# Antibody Fv design against a Bradyrhizobium DUF892 family protein

Target sequence: MSRSVELIVEGYVRLNDRDALEGILTHRQDLLRQLVAVTGVDPKQAIAQVSEEITIIEAGLATLVPE

Starting Fv, with heavy (HC) and light (LC) chains each numbered sequentially: VH: EVQLLESGPELVRLGASVKVSCKASGYTFTSYPIYWVKQSHGKSLEWIGYISPGDGGTSYNQKFKGKATLTVDKSSSTAFMHLNSLTSEDSAVYYCARQARLGPSLIPLAYWGQGTSVTVSS VL: DIVMTQAAPSVPVTPGESVSISCRSSKSLLIPNGSNYLYWFLQRPGQSPQLLIYRASNRASGVPDRFSGSGSGTAFTLRISKVEAEDVGVYYCMQDLYYPFTFGGGTKLDVK

Nothing here is measured: all structures and effects on binding are model predictions.

## 1. LC D96I and LC F101L

We score LC D96I with LC F101L. Predicted verdict: a large loss. In the starting design, our first baseline, both CDR-L3 residues meet target R33: D96 through a salt bridge and a backbone hydrogen bond, F101 through packing. The mutant has no reliable pose. Replacing a carboxylate with a branched hydrocarbon beside an arginine may be costly, but either mutation could be responsible.

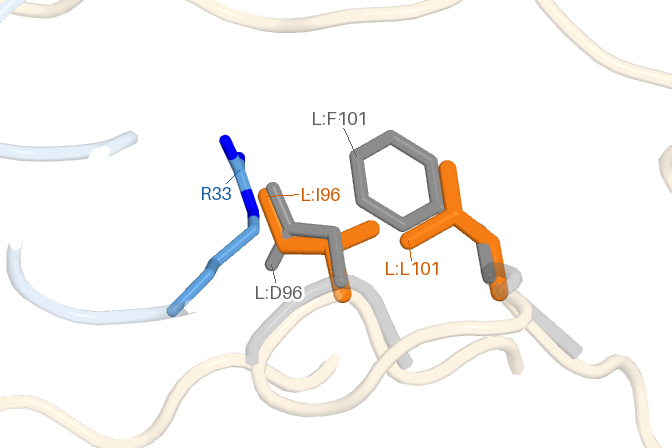
LC D96I and LC F101L near target R33, with old side chains in gray, new ones in orange and target residues in blue. Dashes in these pictures mark polar contacts in a single prediction; the discussion ignores those that don't recur across predictions.

## 2. HC R101V and LC N33D

We look at HC R101V with LC N33D. Predicted call: sharply reduced binding. HC R101 in CDR-H3 forms a salt bridge with target E22, hydrogen-bonds to the L61 backbone and packs against both. LC N33 in CDR-L1 rests on target S51 and hydrogen-bonds to its backbone and to T55. Valine lacks arginine's charge and reach, and aspartate cannot donate a side-chain hydrogen bond. Either could explain why the model cannot place this mutant with confidence.

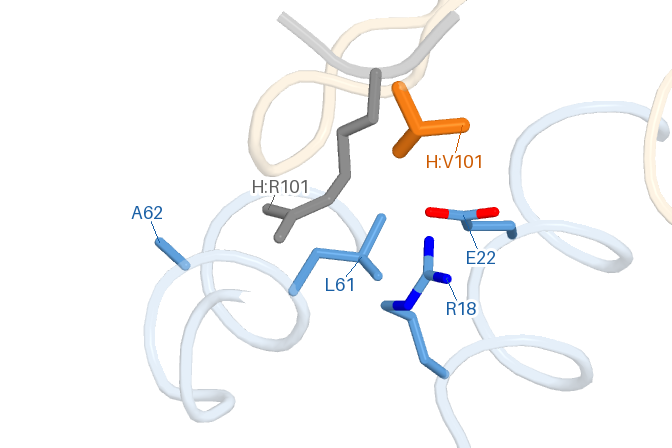
HC R101V laid onto the baseline pose, with target R18, E22, L61 and A62.

## 3. HC R101G

After HC R101G, predicted binding deteriorates severely. Glycine removes the whole side chain that reaches target E22 and L61, and no dependable pose remains. The arginine seems worth keeping despite the like charge of nearby target R18, although glycine may also loosen the loop.

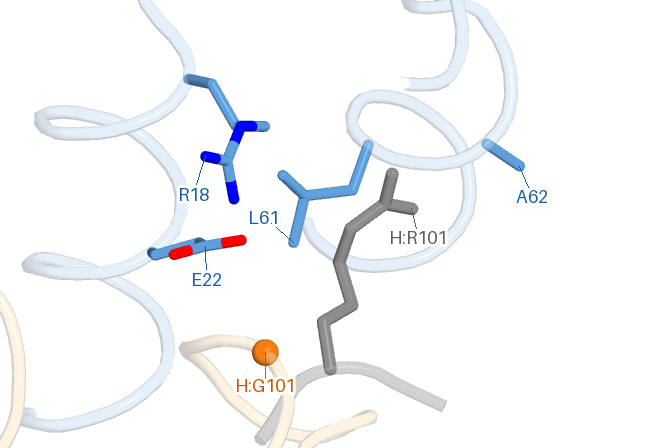
HC R101G laid onto the baseline pose, with target R18, E22, L61 and A62.

## 4. LC I31E and LC Y99D

Scoring LC I31E with LC Y99D gives a large predicted loss. LC I31 in CDR-L1 packs against target L32, while LC Y99 in CDR-L3 lies against target R33 and hydrogen-bonds to D30. The mutant's placement is uncertain. One new carboxylate would face a leucine and the other could approach an aspartate, so both are plausible liabilities.

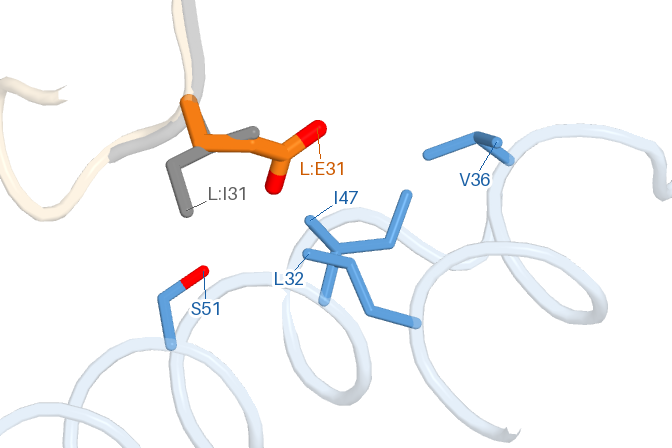
LC I31E laid onto the baseline pose, with target L32, V36, I47 and S51.

## 5. HC S105G and HC L106E

For HC S105G with HC L106E, the predicted call is much weaker binding. In CDR-H3, S105 only grazes target E58, whereas L106 packs against target E22, L25 and T26 and makes a backbone hydrogen bond to Q29. The model finds no convincing pose for the mutant. Glutamate would put negative charge beside E22 in place of nonpolar packing, though added flexibility from glycine could contribute.

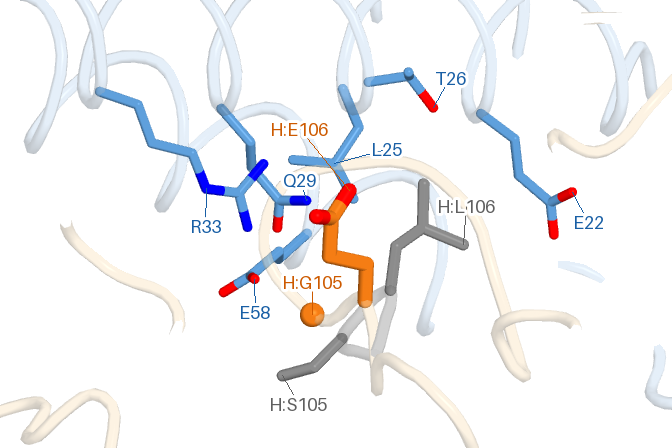
HC L106E and HC S105G laid onto the baseline pose, with target E22, L25, T26, Q29 and E58.

## 6. LC S35Y

Predicted binding improves after LC S35Y. The serine in CDR-L1 has no lasting contact with the target, but tyrosine packs against target E58 and hydrogen-bonds to it. Its ring probably spans a gap that serine cannot, delivering a hydroxyl to the carboxylate.

Other contacts shift too. HC P104 gains packing on target L61, and HC R101 trades packing on L61 for R18. HC Y32 stops packing on target E22, as does HC L106 on T26. This mutant becomes the baseline.

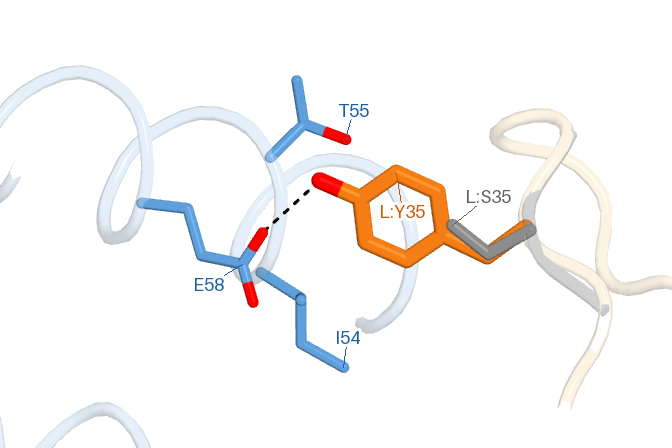
LC S35Y with target I54, T55 and E58.

## 7. HC L106R and LC I31F

We score HC L106R with LC I31F. Predicted verdict: a heavy loss. In the baseline, HC L106 packs against target E22 and L25, and LC I31 against target L32. Arginine might seem a good partner for E22, and phenylalanine stays hydrophobic, yet no reliable pose emerges. Both are larger than the residues they replace, so crowding at either site is possible.

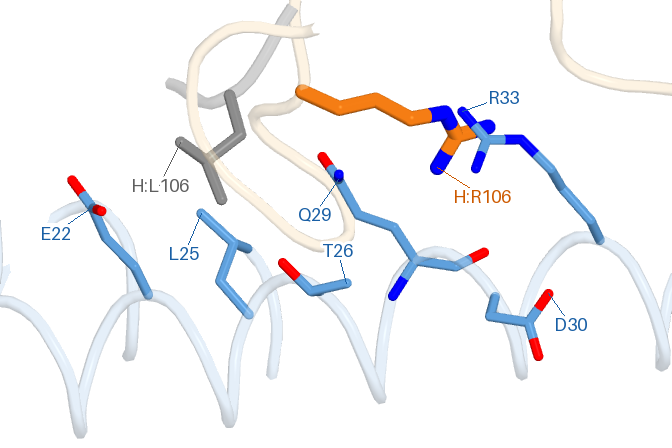
HC L106R laid onto the baseline pose, with target E22, L25, T26 and Q29.

## 8. HC L106N

We look at HC L106N on its own. Predicted call: greatly reduced binding. Asparagine is near leucine in size, but offers a polar amide where leucine packs against target L25 and E22. The model cannot settle on a pose. With no second mutation involved, this suggests that the site needs leucine's nonpolar surface.

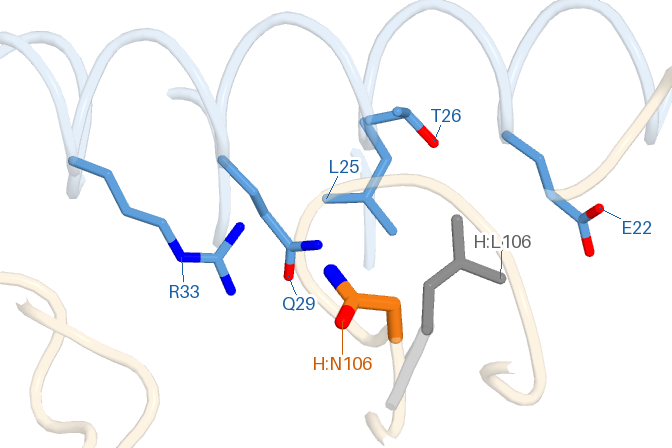
HC L106N laid onto the baseline pose, with target E22, L25, T26 and Q29.

## 9. HC L106Y and LC N33L

After HC L106Y with LC N33L, predicted binding falls steeply. Tyrosine puts a long, flat ring where HC L106 fits against target E22 and L25. Leucine at LC 33 removes the amide that hydrogen-bonds to target T55 and the S51 backbone. The mutant has no trustworthy pose, and poor shape at one site cannot be separated from lost polarity at the other.

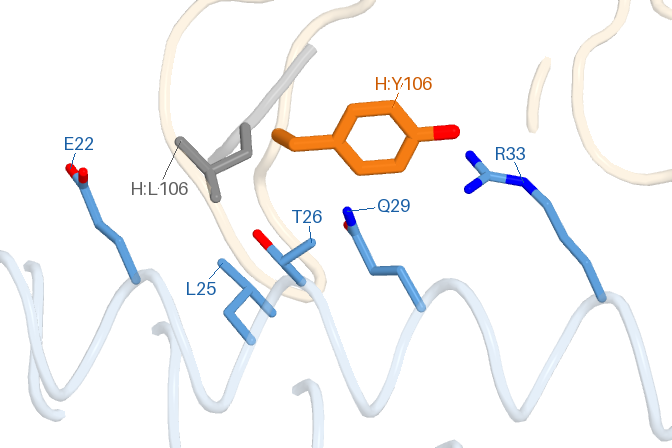
HC L106Y laid onto the baseline pose, with target E22, L25, T26 and Q29.

## 10. LC Y35N

Scoring LC Y35N gives a predicted loss. Tyrosine packs against target E58 and hydrogen-bonds to it, while asparagine only brushes it. HC P104 also loses its packing on target L61, and renewed packing of HC Y32 on target E22 does not appear to compensate. Asparagine can donate hydrogen bonds, but is probably too short here.

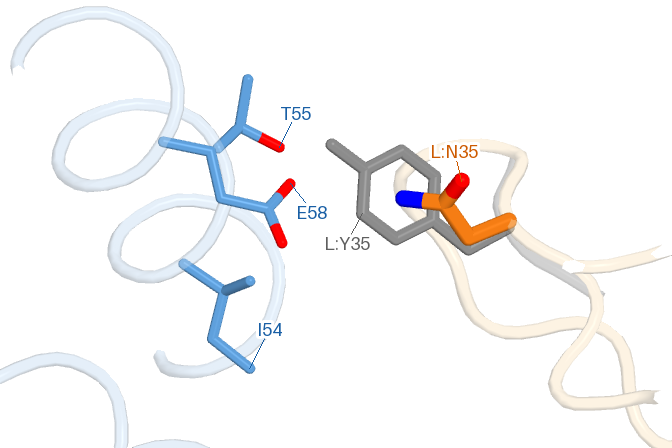
LC Y35N with target I54, T55 and E58.

## 11. LC Y35Q

For LC Y35Q, the predicted call is reduced binding. Glutamine is longer than asparagine, yet holds no stable contact with target E58 or any other target residue. HC P104 again loses target L61, although HC R101 gains packing on target E22, and HC L106 regains T26 packing and its backbone hydrogen bond to Q29. Comparing serine, asparagine and glutamine with tyrosine suggests that the rigid ring matters as well as the polar tip.

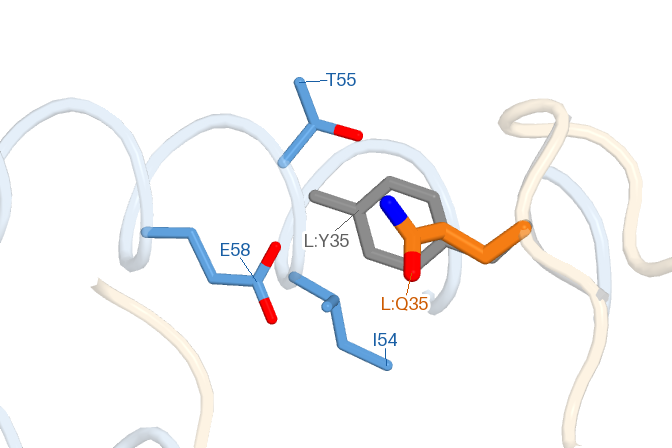
LC Y35Q with target I54, T55 and E58.

## 12. LC D96N and LC F101W

Predicted binding remains comparable after LC D96N with LC F101W. Asparagine keeps the backbone hydrogen bond to target R33 but gives up the salt bridge, and tryptophan makes only glancing contact where phenylalanine packs on R33. Elsewhere, HC R101 gains packing on target E22 and LC R55 loses its hydrogen bond to target Q29. The salt bridge therefore looks dispensable, at least in this pairing. The baseline stays as it is.

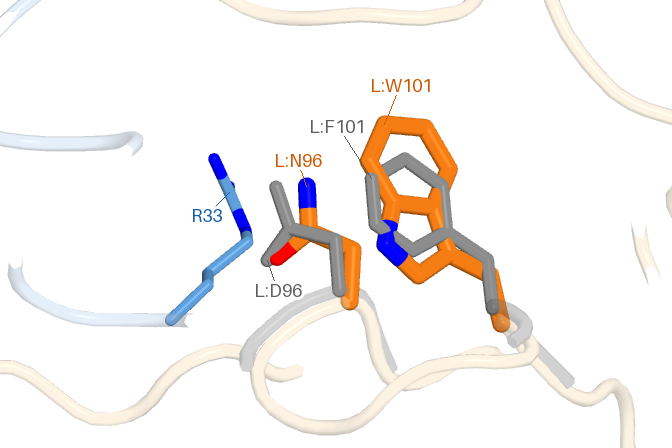
LC D96N and LC F101W with target R33.

## 13. LC N33L and LC L97F

We score LC N33L with LC L97F. Predicted verdict: a large loss. Leucine cannot supply the side-chain hydrogen bonds of LC N33 at target S51 and T55. In CDR-L3, L97 sits against target L32 and V36, where phenylalanine keeps the nonpolar character but may be too bulky. With no credible pose for the mutant, both explanations stay open.

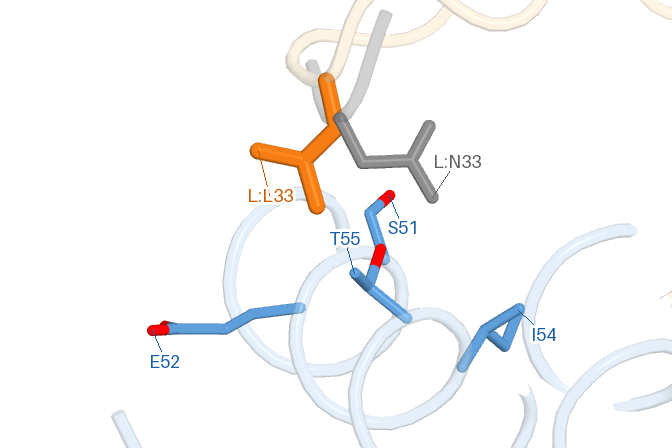
LC N33L with target S51, E52, I54 and T55.

## 14. HC Y32W and LC N33L

We look at HC Y32W with LC N33L. Predicted call: far weaker binding. HC Y32 in CDR-H1 hydrogen-bonds to target E22, and tryptophan replaces its hydroxyl with a bigger ring system and a differently placed donor. LC N33L again removes the amide facing target S51 and T55, and the pose is unresolved. Every mutant carrying LC N33L fares badly, which makes it a suspect, but it is never tested alone.

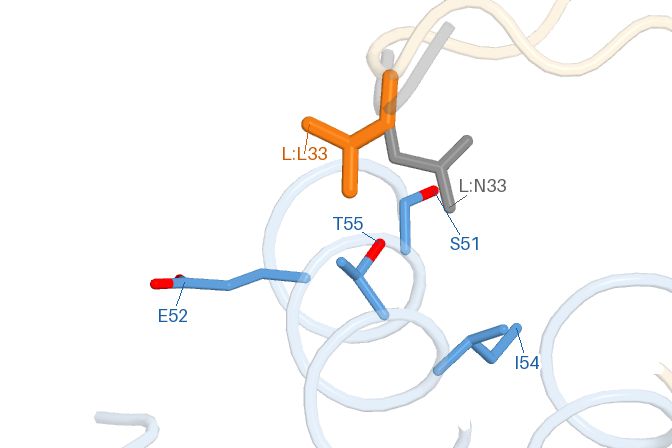
LC N33L with target S51, E52, I54 and T55.

## 15. HC P33R and LC F101I

After HC P33R with LC F101I, predicted binding improves. The proline in CDR-H1 makes no consistent target contact, whereas arginine forms a salt bridge with target D30, despite coming close to the positive charge of target R33. Isoleucine at LC 101 gives up phenylalanine's packing on target R33, and LC R55 loses its hydrogen bond to target Q29. The new salt bridge is the likeliest source of the gain, though this pair alone cannot establish that. Both mutations enter the baseline.

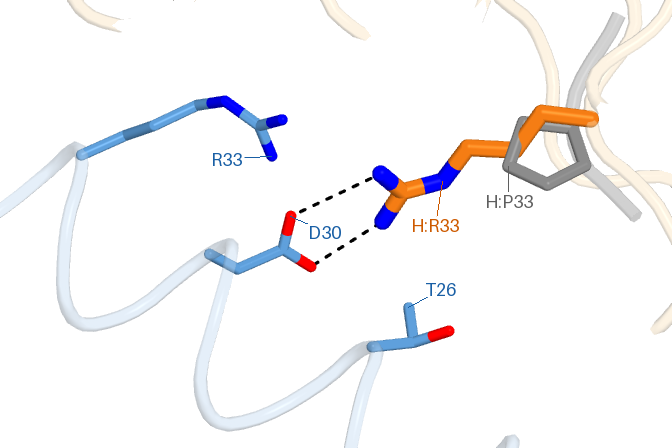
HC P33R with target T26, D30 and R33.

## 16. HC D55N and HC A100G

Scoring HC D55N with HC A100G gives a predicted gain. Neither position 55 in CDR-H2 nor position 100 in CDR-H3 touches the target steadily, before or after, so contacts do not explain the result. Removing a negative charge near an acidic target or letting CDR-H3 relax might help, but both ideas are speculative. The pair is carried into the baseline.

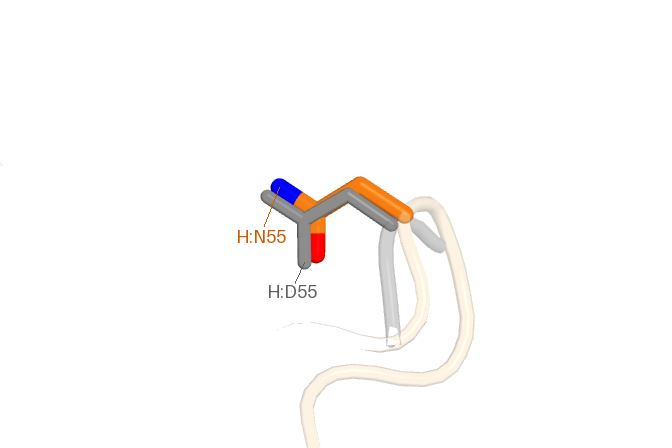
HC D55N, with no target residue close enough to be drawn.

## 17. HC R33N

For HC R33N, the predicted call is reduced binding. The short, neutral asparagine loses the salt bridge to target D30 and makes no lasting contact in its place. It also removes the like-charge encounter with target R33, so the attraction to D30 appears to outweigh that repulsion. The baseline keeps its arginine.

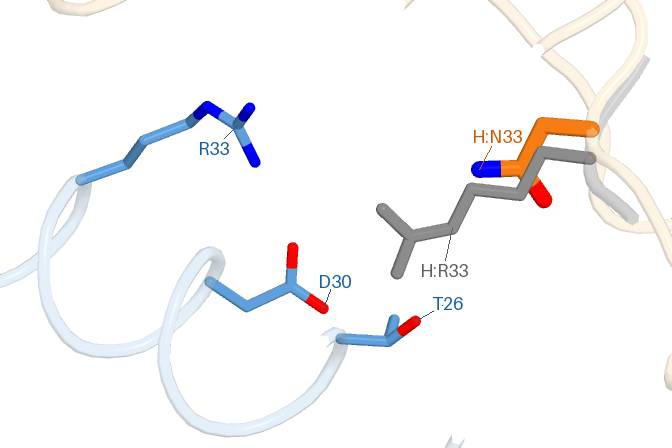
HC R33N with target T26, D30 and R33.

## Final design

The best design is mutant 16, which carries HC P33R, HC D55N, HC A100G, LC S35Y and LC F101I. It is predicted to bind far better than the starting Fv, with a confidently modelled interface.

Final sequences: VH: EVQLLESGPELVRLGASVKVSCKASGYTFTSYRIYWVKQSHGKSLEWIGYISPGNGGTSYNQKFKGKATLTVDKSSSTAFMHLNSLTSEDSAVYYCARQGRLGPSLIPLAYWGQGTSVTVSS VL: DIVMTQAAPSVPVTPGESVSISCRSSKSLLIPNGYNYLYWFLQRPGQSPQLLIYRASNRASGVPDRFSGSGSGTAFTLRISKVEAEDVGVYYCMQDLYYPITFGGGTKLDVK

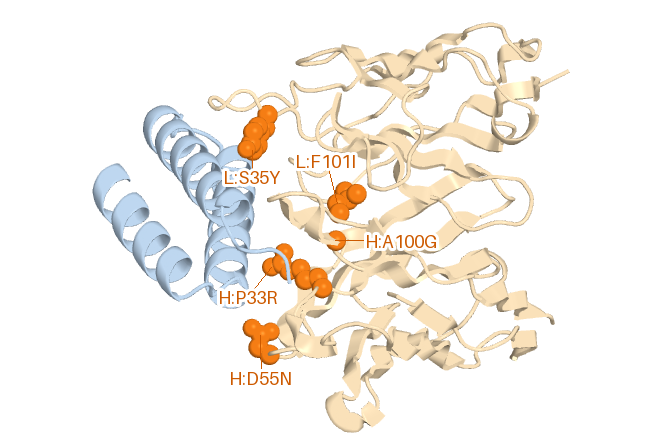
The whole final complex, with the target in pale blue, the binder in pale orange and side chains that differ from the start as orange spheres.

## What this target wants

The predictions favor long basic side chains and well-placed hydrogen-bond donors opposite the acidic residues on the target's helices. HC R101 pairs with target E22 and, in the final design, E67, while HC Y32 hydrogen-bonds to E22. HC R33 pairs with target D30. Both arginines are favored despite nearby target arginines. At target E58, tyrosine is preferred at LC 35 over serine, asparagine or glutamine, and it is joined by a salt bridge from LC R55, a hydrogen bond from HC S105 and packing from HC P104.

Nonpolar contacts appear to suit medium-sized aliphatic side chains: HC L106 against target L25, LC I31 against L32, and LC L97 against L32 and V36. LC N33 supplies an amide to target S51 and T55, and LC Y99 packs on target R33. Of these positions, only HC 106 is tested by a single mutation, so the case for the others is less certain. There is some latitude around target R33, where the LC D96 salt bridge and LC F101 packing can be given up in certain combinations.

The predictions argue against shortening either arginine, swapping LC Y35 for a small polar residue, or making HC L106 polar. More tentatively, they disfavor putting charge or aromatic bulk at the aliphatic contacts and removing the amide at LC 33.